The starting design is a 68-residue minibinder, two helices joined by a long loop, set against a CBS domain-containing protein from unclassified Candidatus Altiarchaeales.

Target sequence: MADVKDVMVEDVITVDSKDTVLKAAELMSDYDVGCLVVEDGDEAAGVITESDVISKVVVRRKDPRITKVKEVMSSPLVTIHPLTSLEGAVEVFNETGYKRLAVSSGESLEGILSIEDLITEETRFIQVLERYIEILKSKNY

Starting binder: QKEKLEEVIKIKKEAVRRLYKRLKDLNEASSSDDADDDKGGGKTFRDILDLMLLTLKLAKELEELLSQ

Predicted complex (target, then binder):
């Protein structure tokens, strides 16, 4: 029943691959997100996370004012269709080994799907169903 | 039927609990110097994916039971 579009995160913040890590960190801070999609031209080329900034820039004593996002991003960013089934998405996670997938129908980035988003959705499903069953029990006395 | 629903929910809850545990394990393992933060792989990652497929199968079974 549910497809990727029902679970994906749509409010994606982007940064250009040639932007500095400082710009990426500023975007993460300003929008209160831990992950940005990295664009190269018109395409989603990768992701950069707070962990990347810490482990690959700060700990390595690199200067974020001149280090480019493309130097530290995780790439490539594999794309799936928003109408892909959730089972289909799991197969793509398995095939690629990536923890995040871009979502697009071909024109533009529509969202990002993570393994954590899938787990959250399954938890929400359980909670809704348990509430439904409790309502049925209260009506039956 | 109602008893079957409760049984399947119990199994799904345990699967989700295991998913969260495995996810925590995966995140702790990715703190190495050479870690690609977005790259999974290995047994823990595959265990997560297997458990995820199980939870999706159980969700489908629950939907079928509810439609009766």
């Amino acid at each position: 029943m549910a497809d990727v579009k029902d679970v994906m995160v749509e409010d994606v913040i982007t940064v250009d691959s040639k932007d500095t890590v400082l710009k990426a960190a500023e975007l993460m801070s300003d929008y209160d997100v831990g992950c940005l999609v990295v664009e190269d031209g018109d395409e989603a080329a990768g992701v950069i996370t707070e962990s990347d900034v810490i482990s690959k820039v700060v700990v390595r004593r690199k200067d974020p004012r001149i280090t480019k996002v493309k130097e530290v991003m995780s790439s490539p960013l594999v794309t799936i269709h928003p109408l892909t089934s959730l089972e289909g998405a799991v197969e793509v996670f398995n095939e690629t080994g990536y923890k995040r997938l871009a979502v697009s129908s071909g024109e533009s980035l529509e969202g990002i799907l993570s393994i954590e988003d899938l787990i959250t959705e399954e938890t929400r499903f359980i909670q809704v169903l348990e509430r439904y069953i409790e309502i049925l029990k209260s009506k039956n006395y | 039927q109602k008893e079957k629903l409760e049984e399947v929910i119990k199994i799904k809850k345990e699967a989700v609990r295991r998913l969260y545990k495995r996810l925590k394990d995966l995140n702790e393992a990715s703190s190495s110097d050479d870690a690609d933060d977005d790259k999974g792989g290995g047994k823990t990652f595959r265990d997560i994916l297997d458990l995820m497929l199980l939870t999706l199968k159980l969700a489908k079974e629950l939907e079928e039971l509810l439609s009766q």

The binder's first helix runs along the target's C-terminal helix, pairing hydrophobic packing with salt bridges to target E122, E130 and K137. Its second helix covers the target from L86 to N94 and continues to F125, L129 and Y132, while the loop reaches toward target S74 and G97 to R100. Nothing here has been measured: the structures and the effects on binding are all computed predictions.

## Trial 1: I9D, F45K, L53V, L62F

If the binder takes on I9D, F45K, L53V and L62F, its engagement with the target is predicted to be severely impaired. The variant cannot be placed reliably, so only the old contacts guide us. Binder I9 rests on target L129 and E130, and F45 on F93, G97 and I115. Putting charges into these largely nonpolar sites is plausibly costly, but the other two changes also alter interface residues, and their effects cannot be separated.

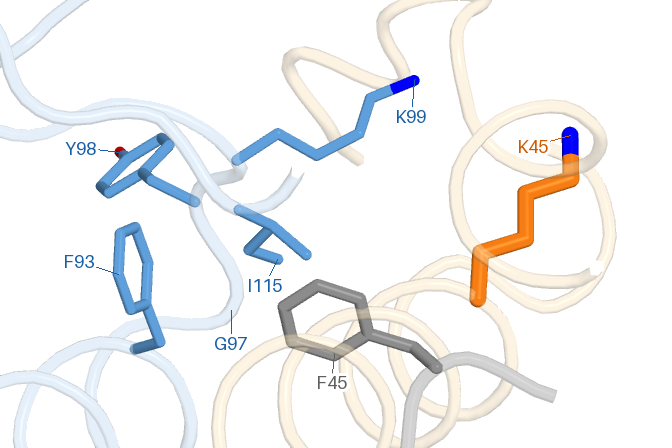
F45K near target F93, G97 and I115, overlaid on the earlier pose, with the old side chain gray, the new one orange and target residues blue. In every panel, a dashed line is a polar contact in that particular model; a bond that most other predictions lack is treated as absent in the text.

## Trial 2: D33A, L49F, L53A, L62I

In this binder, D33A, L49F, L53A and L62I sharply reduce predicted binding. Binder D33 only grazes target R60, whereas L49 and L53 both lie against V90, and L62 against F125 and L129. Reshaping these leucines together may spoil the fit of the second helix, though no dependable complex emerges to show how.

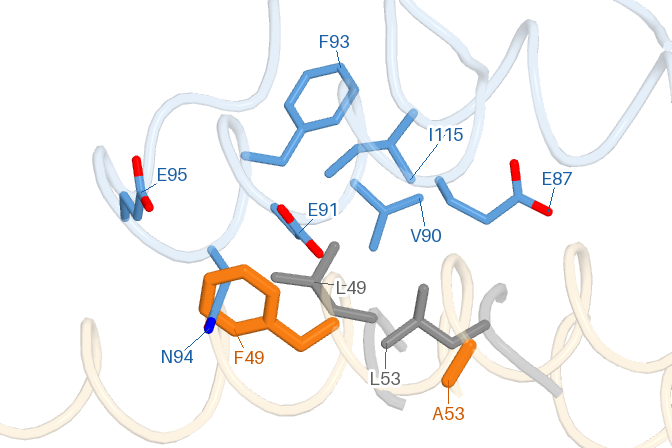
L49F and L53A on the earlier pose, beside target E87, V90, F93 and N94.

## Trial 3: K2D, L53A

For K2D with L53A, the computed effect is strongly unfavorable. Binder K2 merely brushes target K137 and N140, while L53 covers E87 and V90. The pair reverses a charge at the helix tip and removes some packing surface, but these modest contacts do not explain why the variant finds no settled position.

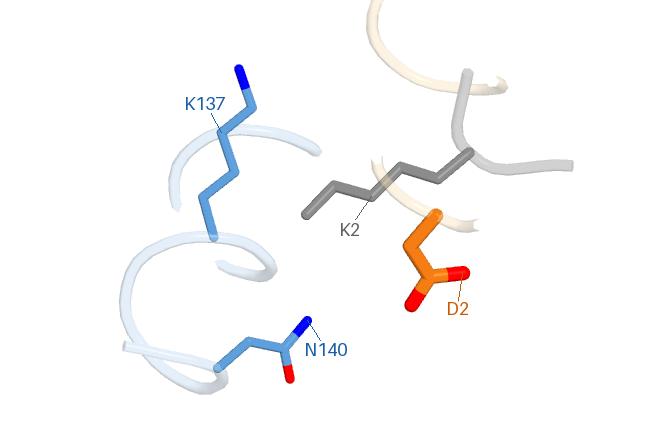
K2D on the earlier pose, near target K137 and N140.

## Trial 4: L66K

Once L66K is made, the binder is expected to hold the target far more loosely. Binder L66, near the end of the second helix, lies on target L129 and Y132, and with lysine there the binder has no convincing placement. The effect belongs to this change alone, and the likely reason is that a charged amine is a poor substitute for leucine on a hydrophobic patch.

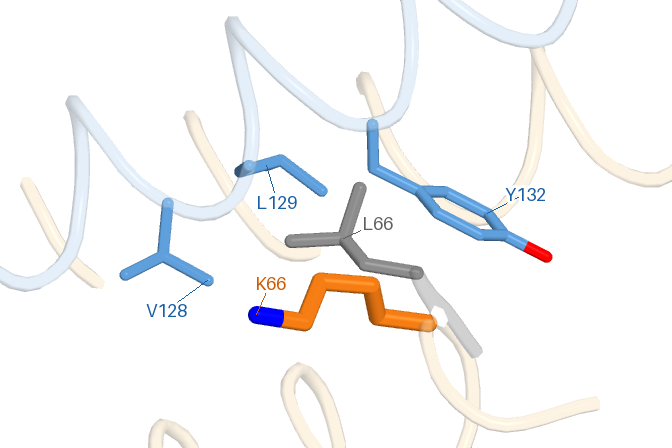
L66K beside target V128, L129 and Y132.

## Trial 5: D34Q

Incorporating D34Q leaves predicted affinity about where it was. Binder D34, in the loop, hardly reaches target R60, and glutamine makes no lasting contact, so there seems to be little to lose or gain. The starting design remains the best design so far.

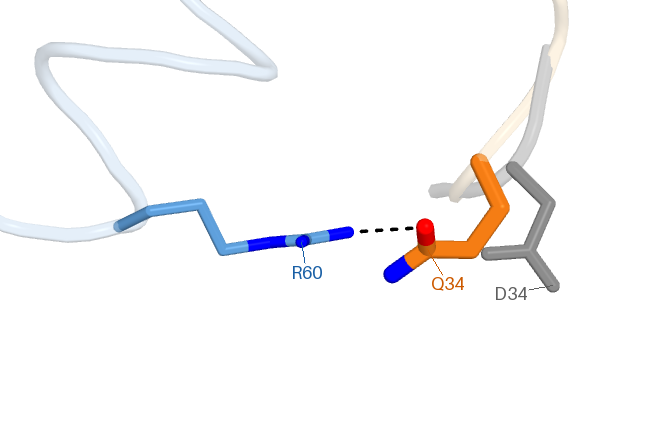
D34Q near target R60.

## Trial 6: D33W, D37P, L49I, L62F

If the binder acquires D33W, D37P, L49I and L62F, its modelled engagement is greatly weakened. Binder D37 hydrogen bonds to target T49 and, through its backbone, to K99; proline removes the carboxylate and constrains that backbone. L49I also puts a β-branched residue against target V90 and F93, and L62F adds bulk at F125. Without a trustworthy pose, any of these could be responsible.

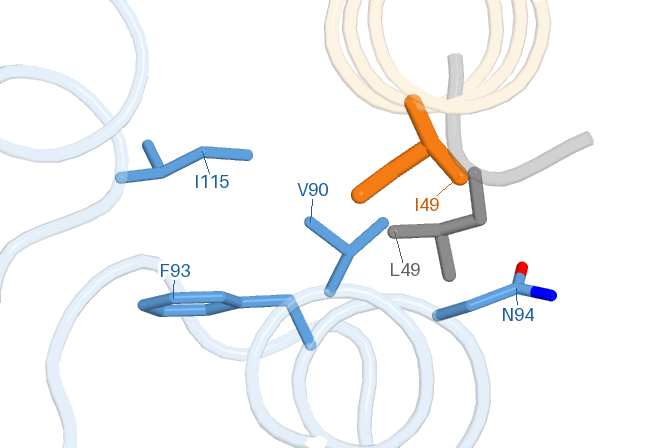
L49I among target V90, F93, N94 and I115.

## Trial 7: L26D, L49F, T55K, L56N

Here L26D, L49F, T55K and L56N cut predicted binding heavily. Binder L56 normally sits on target L86 and E87, and T55 against E122. Lysine might complement that glutamate, but may be too long for the space, while asparagine gives up hydrophobic surface. These remain guesses, since the variant's position is unresolved and L26 and L49 change too.

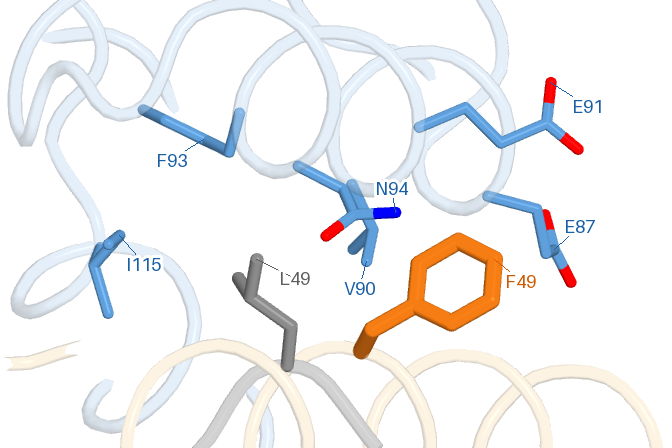
L49F on the earlier pose, with target V90, F93, N94 and I115.

## Trial 8: D38E, K39R

For D38E with K39R, the predicted effect is neutral, and the pair is not kept. Binder D38 forms a salt bridge with target R100 and a backbone hydrogen bond with K99, and K39 lies along G97 and Y98. Their replacements only skim the surface. Binder D37 also loses its bond to target T49, while S30 gains one to K99. That so much shifts at so little cost suggests these loop contacts are secondary.

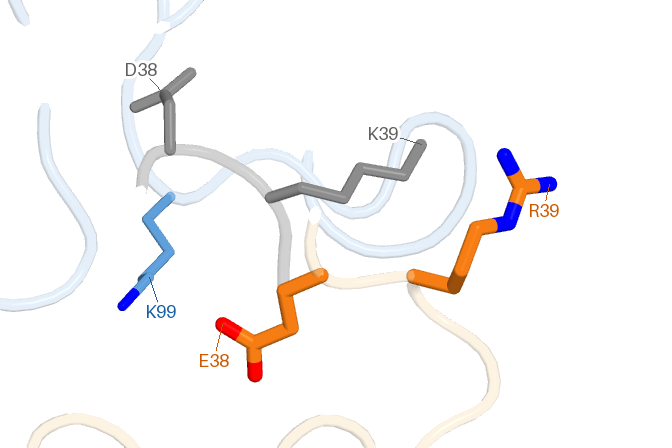
D38E and K39R near target K99, with the old binder overlaid on the new pose.

## Trial 9: M52I

Once M52I is in place, the binder is predicted to grip the target more tightly, and this becomes the best design so far. Binder M52 spans target V90, L118 and I119; isoleucine keeps only L118 and I119, and binder L23 loses its packing on I119. The gain therefore does not come from added contacts. A compact, less flexible side chain may simply pay less to settle into this hydrophobic site.

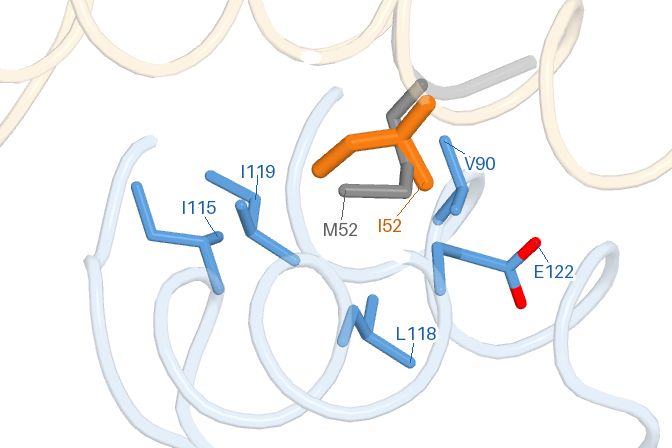
M52I among target V90, L118 and I119.

## Trial 10: K13L

Incorporating K13L is expected to reduce affinity drastically. Binder K13 does two jobs: its aliphatic stem lies against target I126 and E130, and its amine forms a salt bridge with E130. Leucine could supply packing but not charge, and the variant no longer docks convincingly, which points to the ion pair as important.

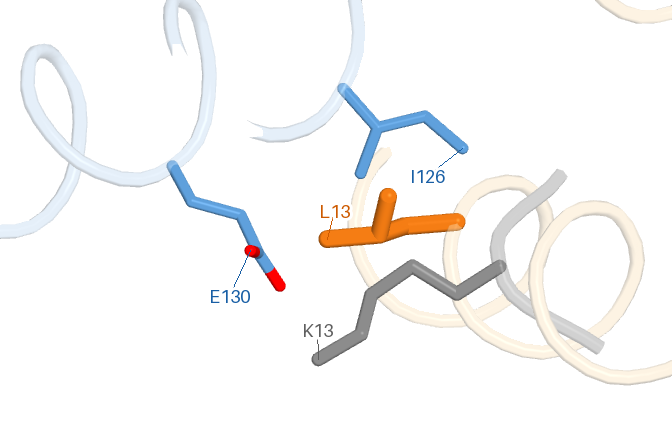
K13L on the earlier pose, beside target I126 and E130.

## Trial 11: I9L, K12Y, E14D, T55S

If the binder takes on I9L, K12Y, E14D and T55S, its predicted engagement is enhanced, and all four are carried forward. Binder Y12 trades lysine's salt bridge with target E122 for a hydrogen bond, and lays its ring against F125 and I126. Binder S55 also hydrogen bonds to E122, where threonine only packed. Binder L9 stays on target L129, and position 14 has no steady partner before or after.

Elsewhere, binder L23 regains target I119, N27 bonds to E116 and E63 meets F125, while K60 leaves M1. Aromatic packing and hydroxyl partners for the glutamate offer a plausible explanation, but no single change can be credited.

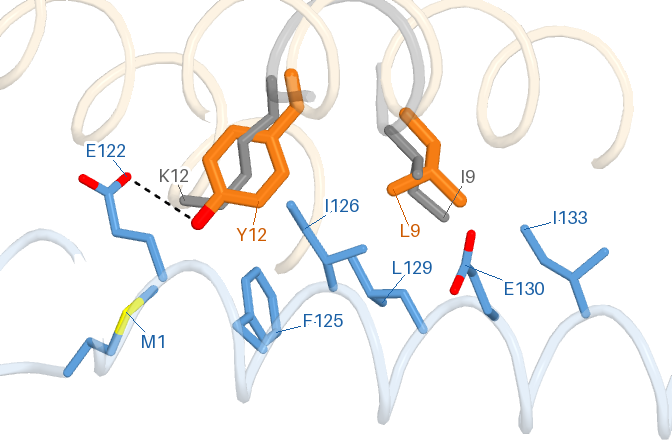
K12Y and I9L with target E122, F125, I126 and L129.

## Trial 12: L53D

In this binder, L53D does not appreciably alter predicted binding, and leucine is retained. Binder L53 covers target E87 and V90, whereas aspartate scarcely reaches V90. That packing appears dispensable, at least in this background, which cautions against blaming position 53 for the losses in the first three trials.

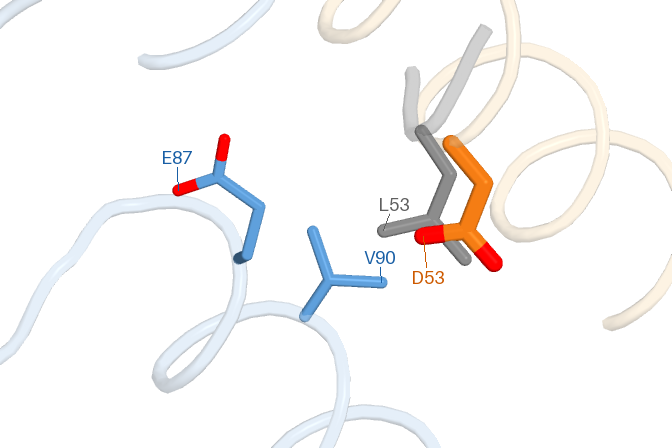
L53D near target E87 and V90.

## Trial 13: K2R, L19H, S30N, E63Q

For K2R, L19H, S30N and E63Q, the modelled effect is very unfavorable. Binder H19 gives up leucine's packing on target I119, Q63 leaves F125, and R2 and N30 make only glancing contacts. The start of the first helix also rearranges, breaking the salt bridge from binder E6 to target K137. A polar ring beside I119 is one suspect, though it is not tested alone.

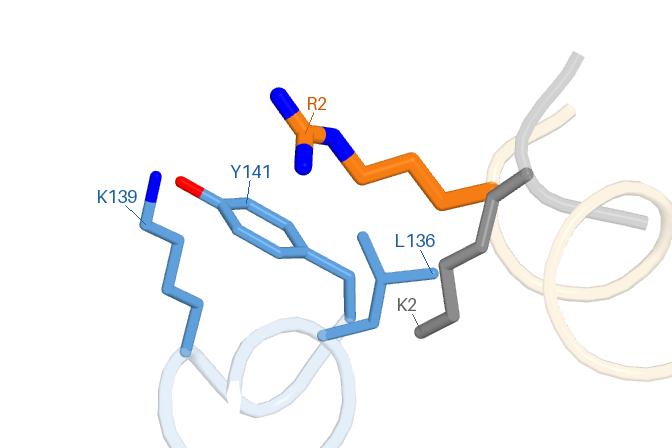
K2R near target L136, K139 and Y141, with the old binder overlaid on the new pose.

## Trial 14: E6D

Once E6D is introduced, the binder is predicted to bind much as before, and the change is dropped. Binder E6 rests on target I133 and pairs with K137, while the shorter aspartate falls almost out of reach of both. This salt bridge apparently contributes little, perhaps because it lies at the solvated end of the interface.

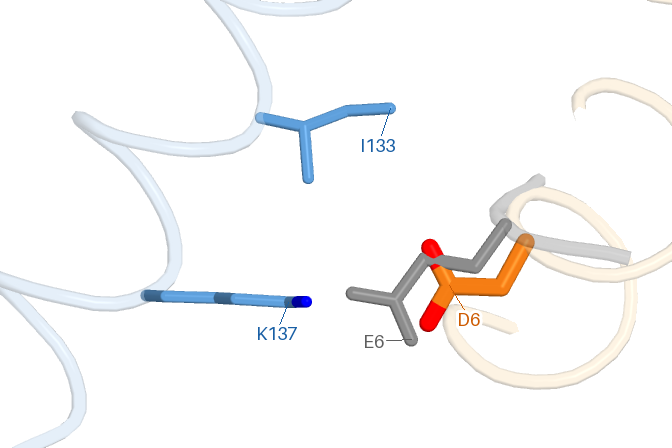
E6D beside target I133 and K137.

## Trial 15: K2H, S30D, D38Y, G40E

Incorporating K2H, S30D, D38Y and G40E leaves computed affinity essentially unchanged, so none is kept. Binder H2 reaches target L136, Y38 spreads over V47, S74, S75 and Y98, and E40 preserves the backbone bond to G97. Meanwhile the salt bridge to target R100 disappears, as do hydrogen bonds from binder N27 and D36, and D30 has no steady contact. The gains and losses may cancel, or may all be small.

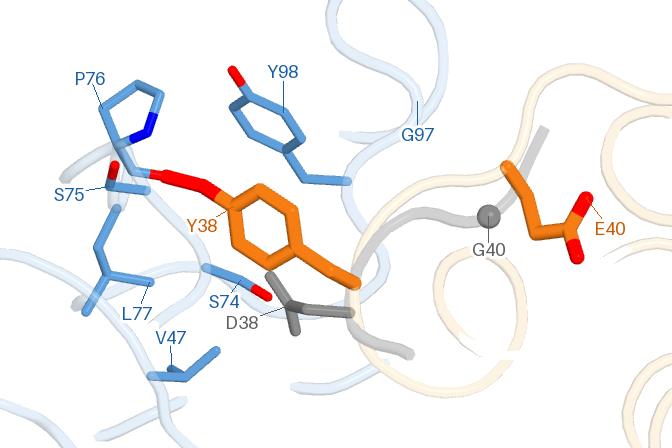
D38Y and G40E with target V47, S74, S75, G97 and Y98.

## Trial 16: D38T, K39P

If the binder receives D38T and K39P, its engagement is expected to be impaired. Binder T38 comes away from the target, losing the bonds to K99 and R100, and P39 only brushes T96, G97 and Y98. Trial 8 sheds similar contacts harmlessly, so the difference may be a stiffer loop disturbing the first helix, where binder L23 loses target I119 and N27 its bond to E116.

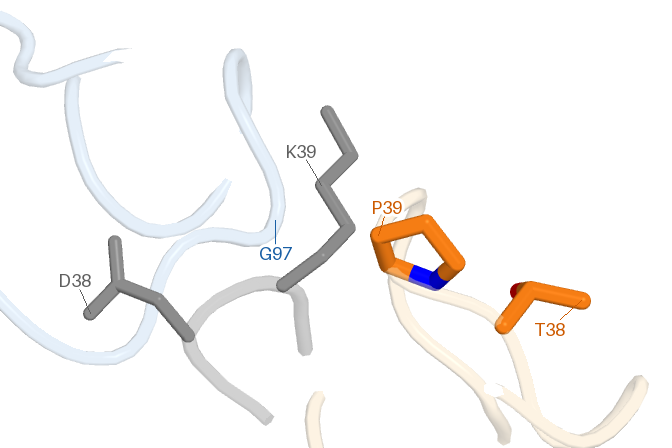
D38T and K39P near target G97, with the old binder overlaid on the new pose.

## Trial 17: K13I, A59I

In this design, K13I and A59I greatly reduce predicted binding, leaving no reliable pose. Isoleucine at binder position 13 cannot form the salt bridge to target E130, echoing K13L. Binder A59 sits against target F125, where a larger residue could add crowding, but the lost lysine may be explanation enough.

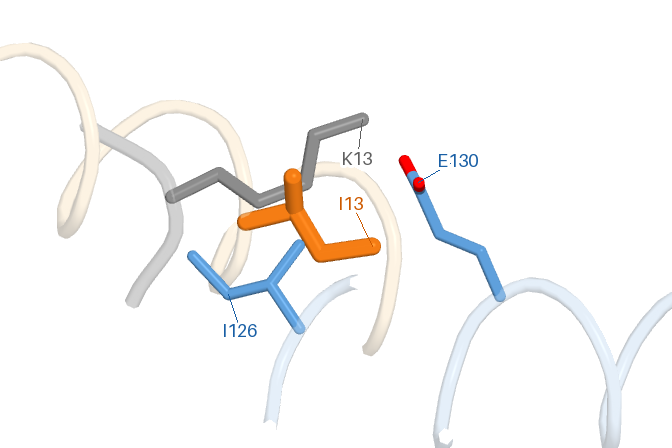
K13I on the earlier pose, beside target I126 and E130.

## Trial 18: D38N, L49Y

For D38N with L49Y, the expected effect is neutral, and the best design so far stands. Binder N38 keeps the backbone bond to target K99 and swaps the R100 salt bridge for a hydrogen bond to that residue's backbone. Binder Y49 retains target V90, F93 and N94, adds I115 and bonds to the F93 backbone. An aromatic ring can evidently fit here, so the bulk of L49F is a doubtful explanation for trials 2 and 7.

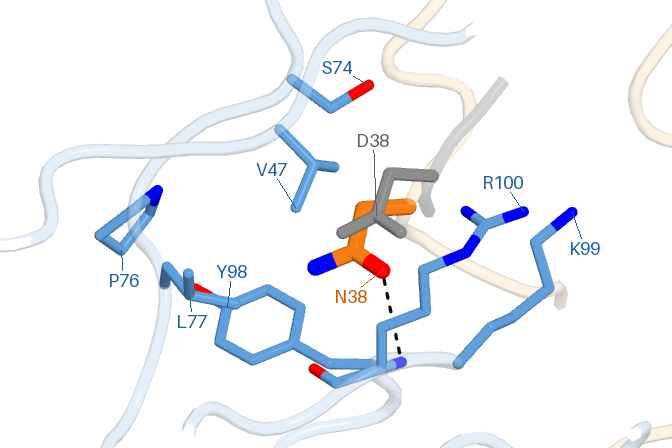
D38N among target V47, S74, K99 and R100.

## Trial 19: K2I, L19A

Once K2I and L19A are made, the binder is predicted to bind more tightly, and both are kept. Where binder K2 only grazed the target, I2 packs against L136 and K137, and the small A19 still meets target I119. Hydrogen bonds from binder Y12, Y20 and N27 to target E122, T123 and E116 are lost, yet the design improves. Extended hydrophobic contact at the tip, an easier fit at position 19, or both could account for it.

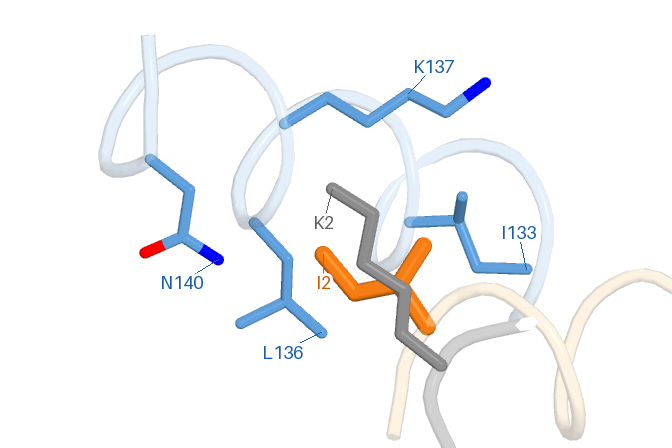
K2I with target I133, L136, K137 and N140.

## What the target favors

The best design overall comes from trial 19 and carries K2I, I9L, K12Y, E14D, L19A, M52I and T55S. Its interface is confidently modelled, and it is predicted to bind far better than the start.

Final binder: QIEKLEEVLKIYKDAVRRAYKRLKDLNEASSSDDADDDKGGGKTFRDILDLILLSLKLAKELEELLSQ

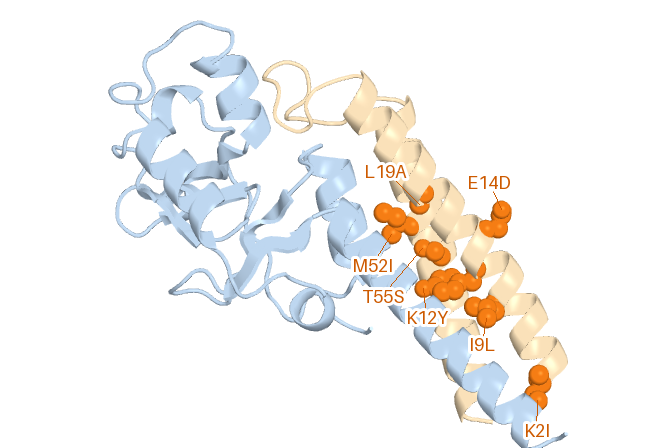
The final complex, with the target pale blue, the binder pale orange and side chains that differ from the start as orange spheres.

The predictions favor hydrophobic cover along the target's C-terminal helix, from I115 to L136. On the binder, that means isoleucine rather than methionine at 52, against target L118 and I119, and a nonpolar residue at 66, against L129 and Y132. They also favor lysine at binder position 13, opposite target E130. These three preferences rest on single changes.

Grouped changes support isoleucine at binder position 2, leucine at 9, alanine at 19, and tyrosine at 12 with serine at 55 around target E122. Binder F45, L49, L56, A59 and L62 complete the nonpolar face, though none is tested alone. Positions 6, 34 and 53 each tolerate the substitution tried singly, and reworking the loop brings no predicted gain.

The things to avoid are a charge at binder position 66 and a purely hydrophobic residue at 13. Less certainly, the predictions also disfavor polar or charged residues at 9, 19, 45 and 56, and proline where the loop meets the target.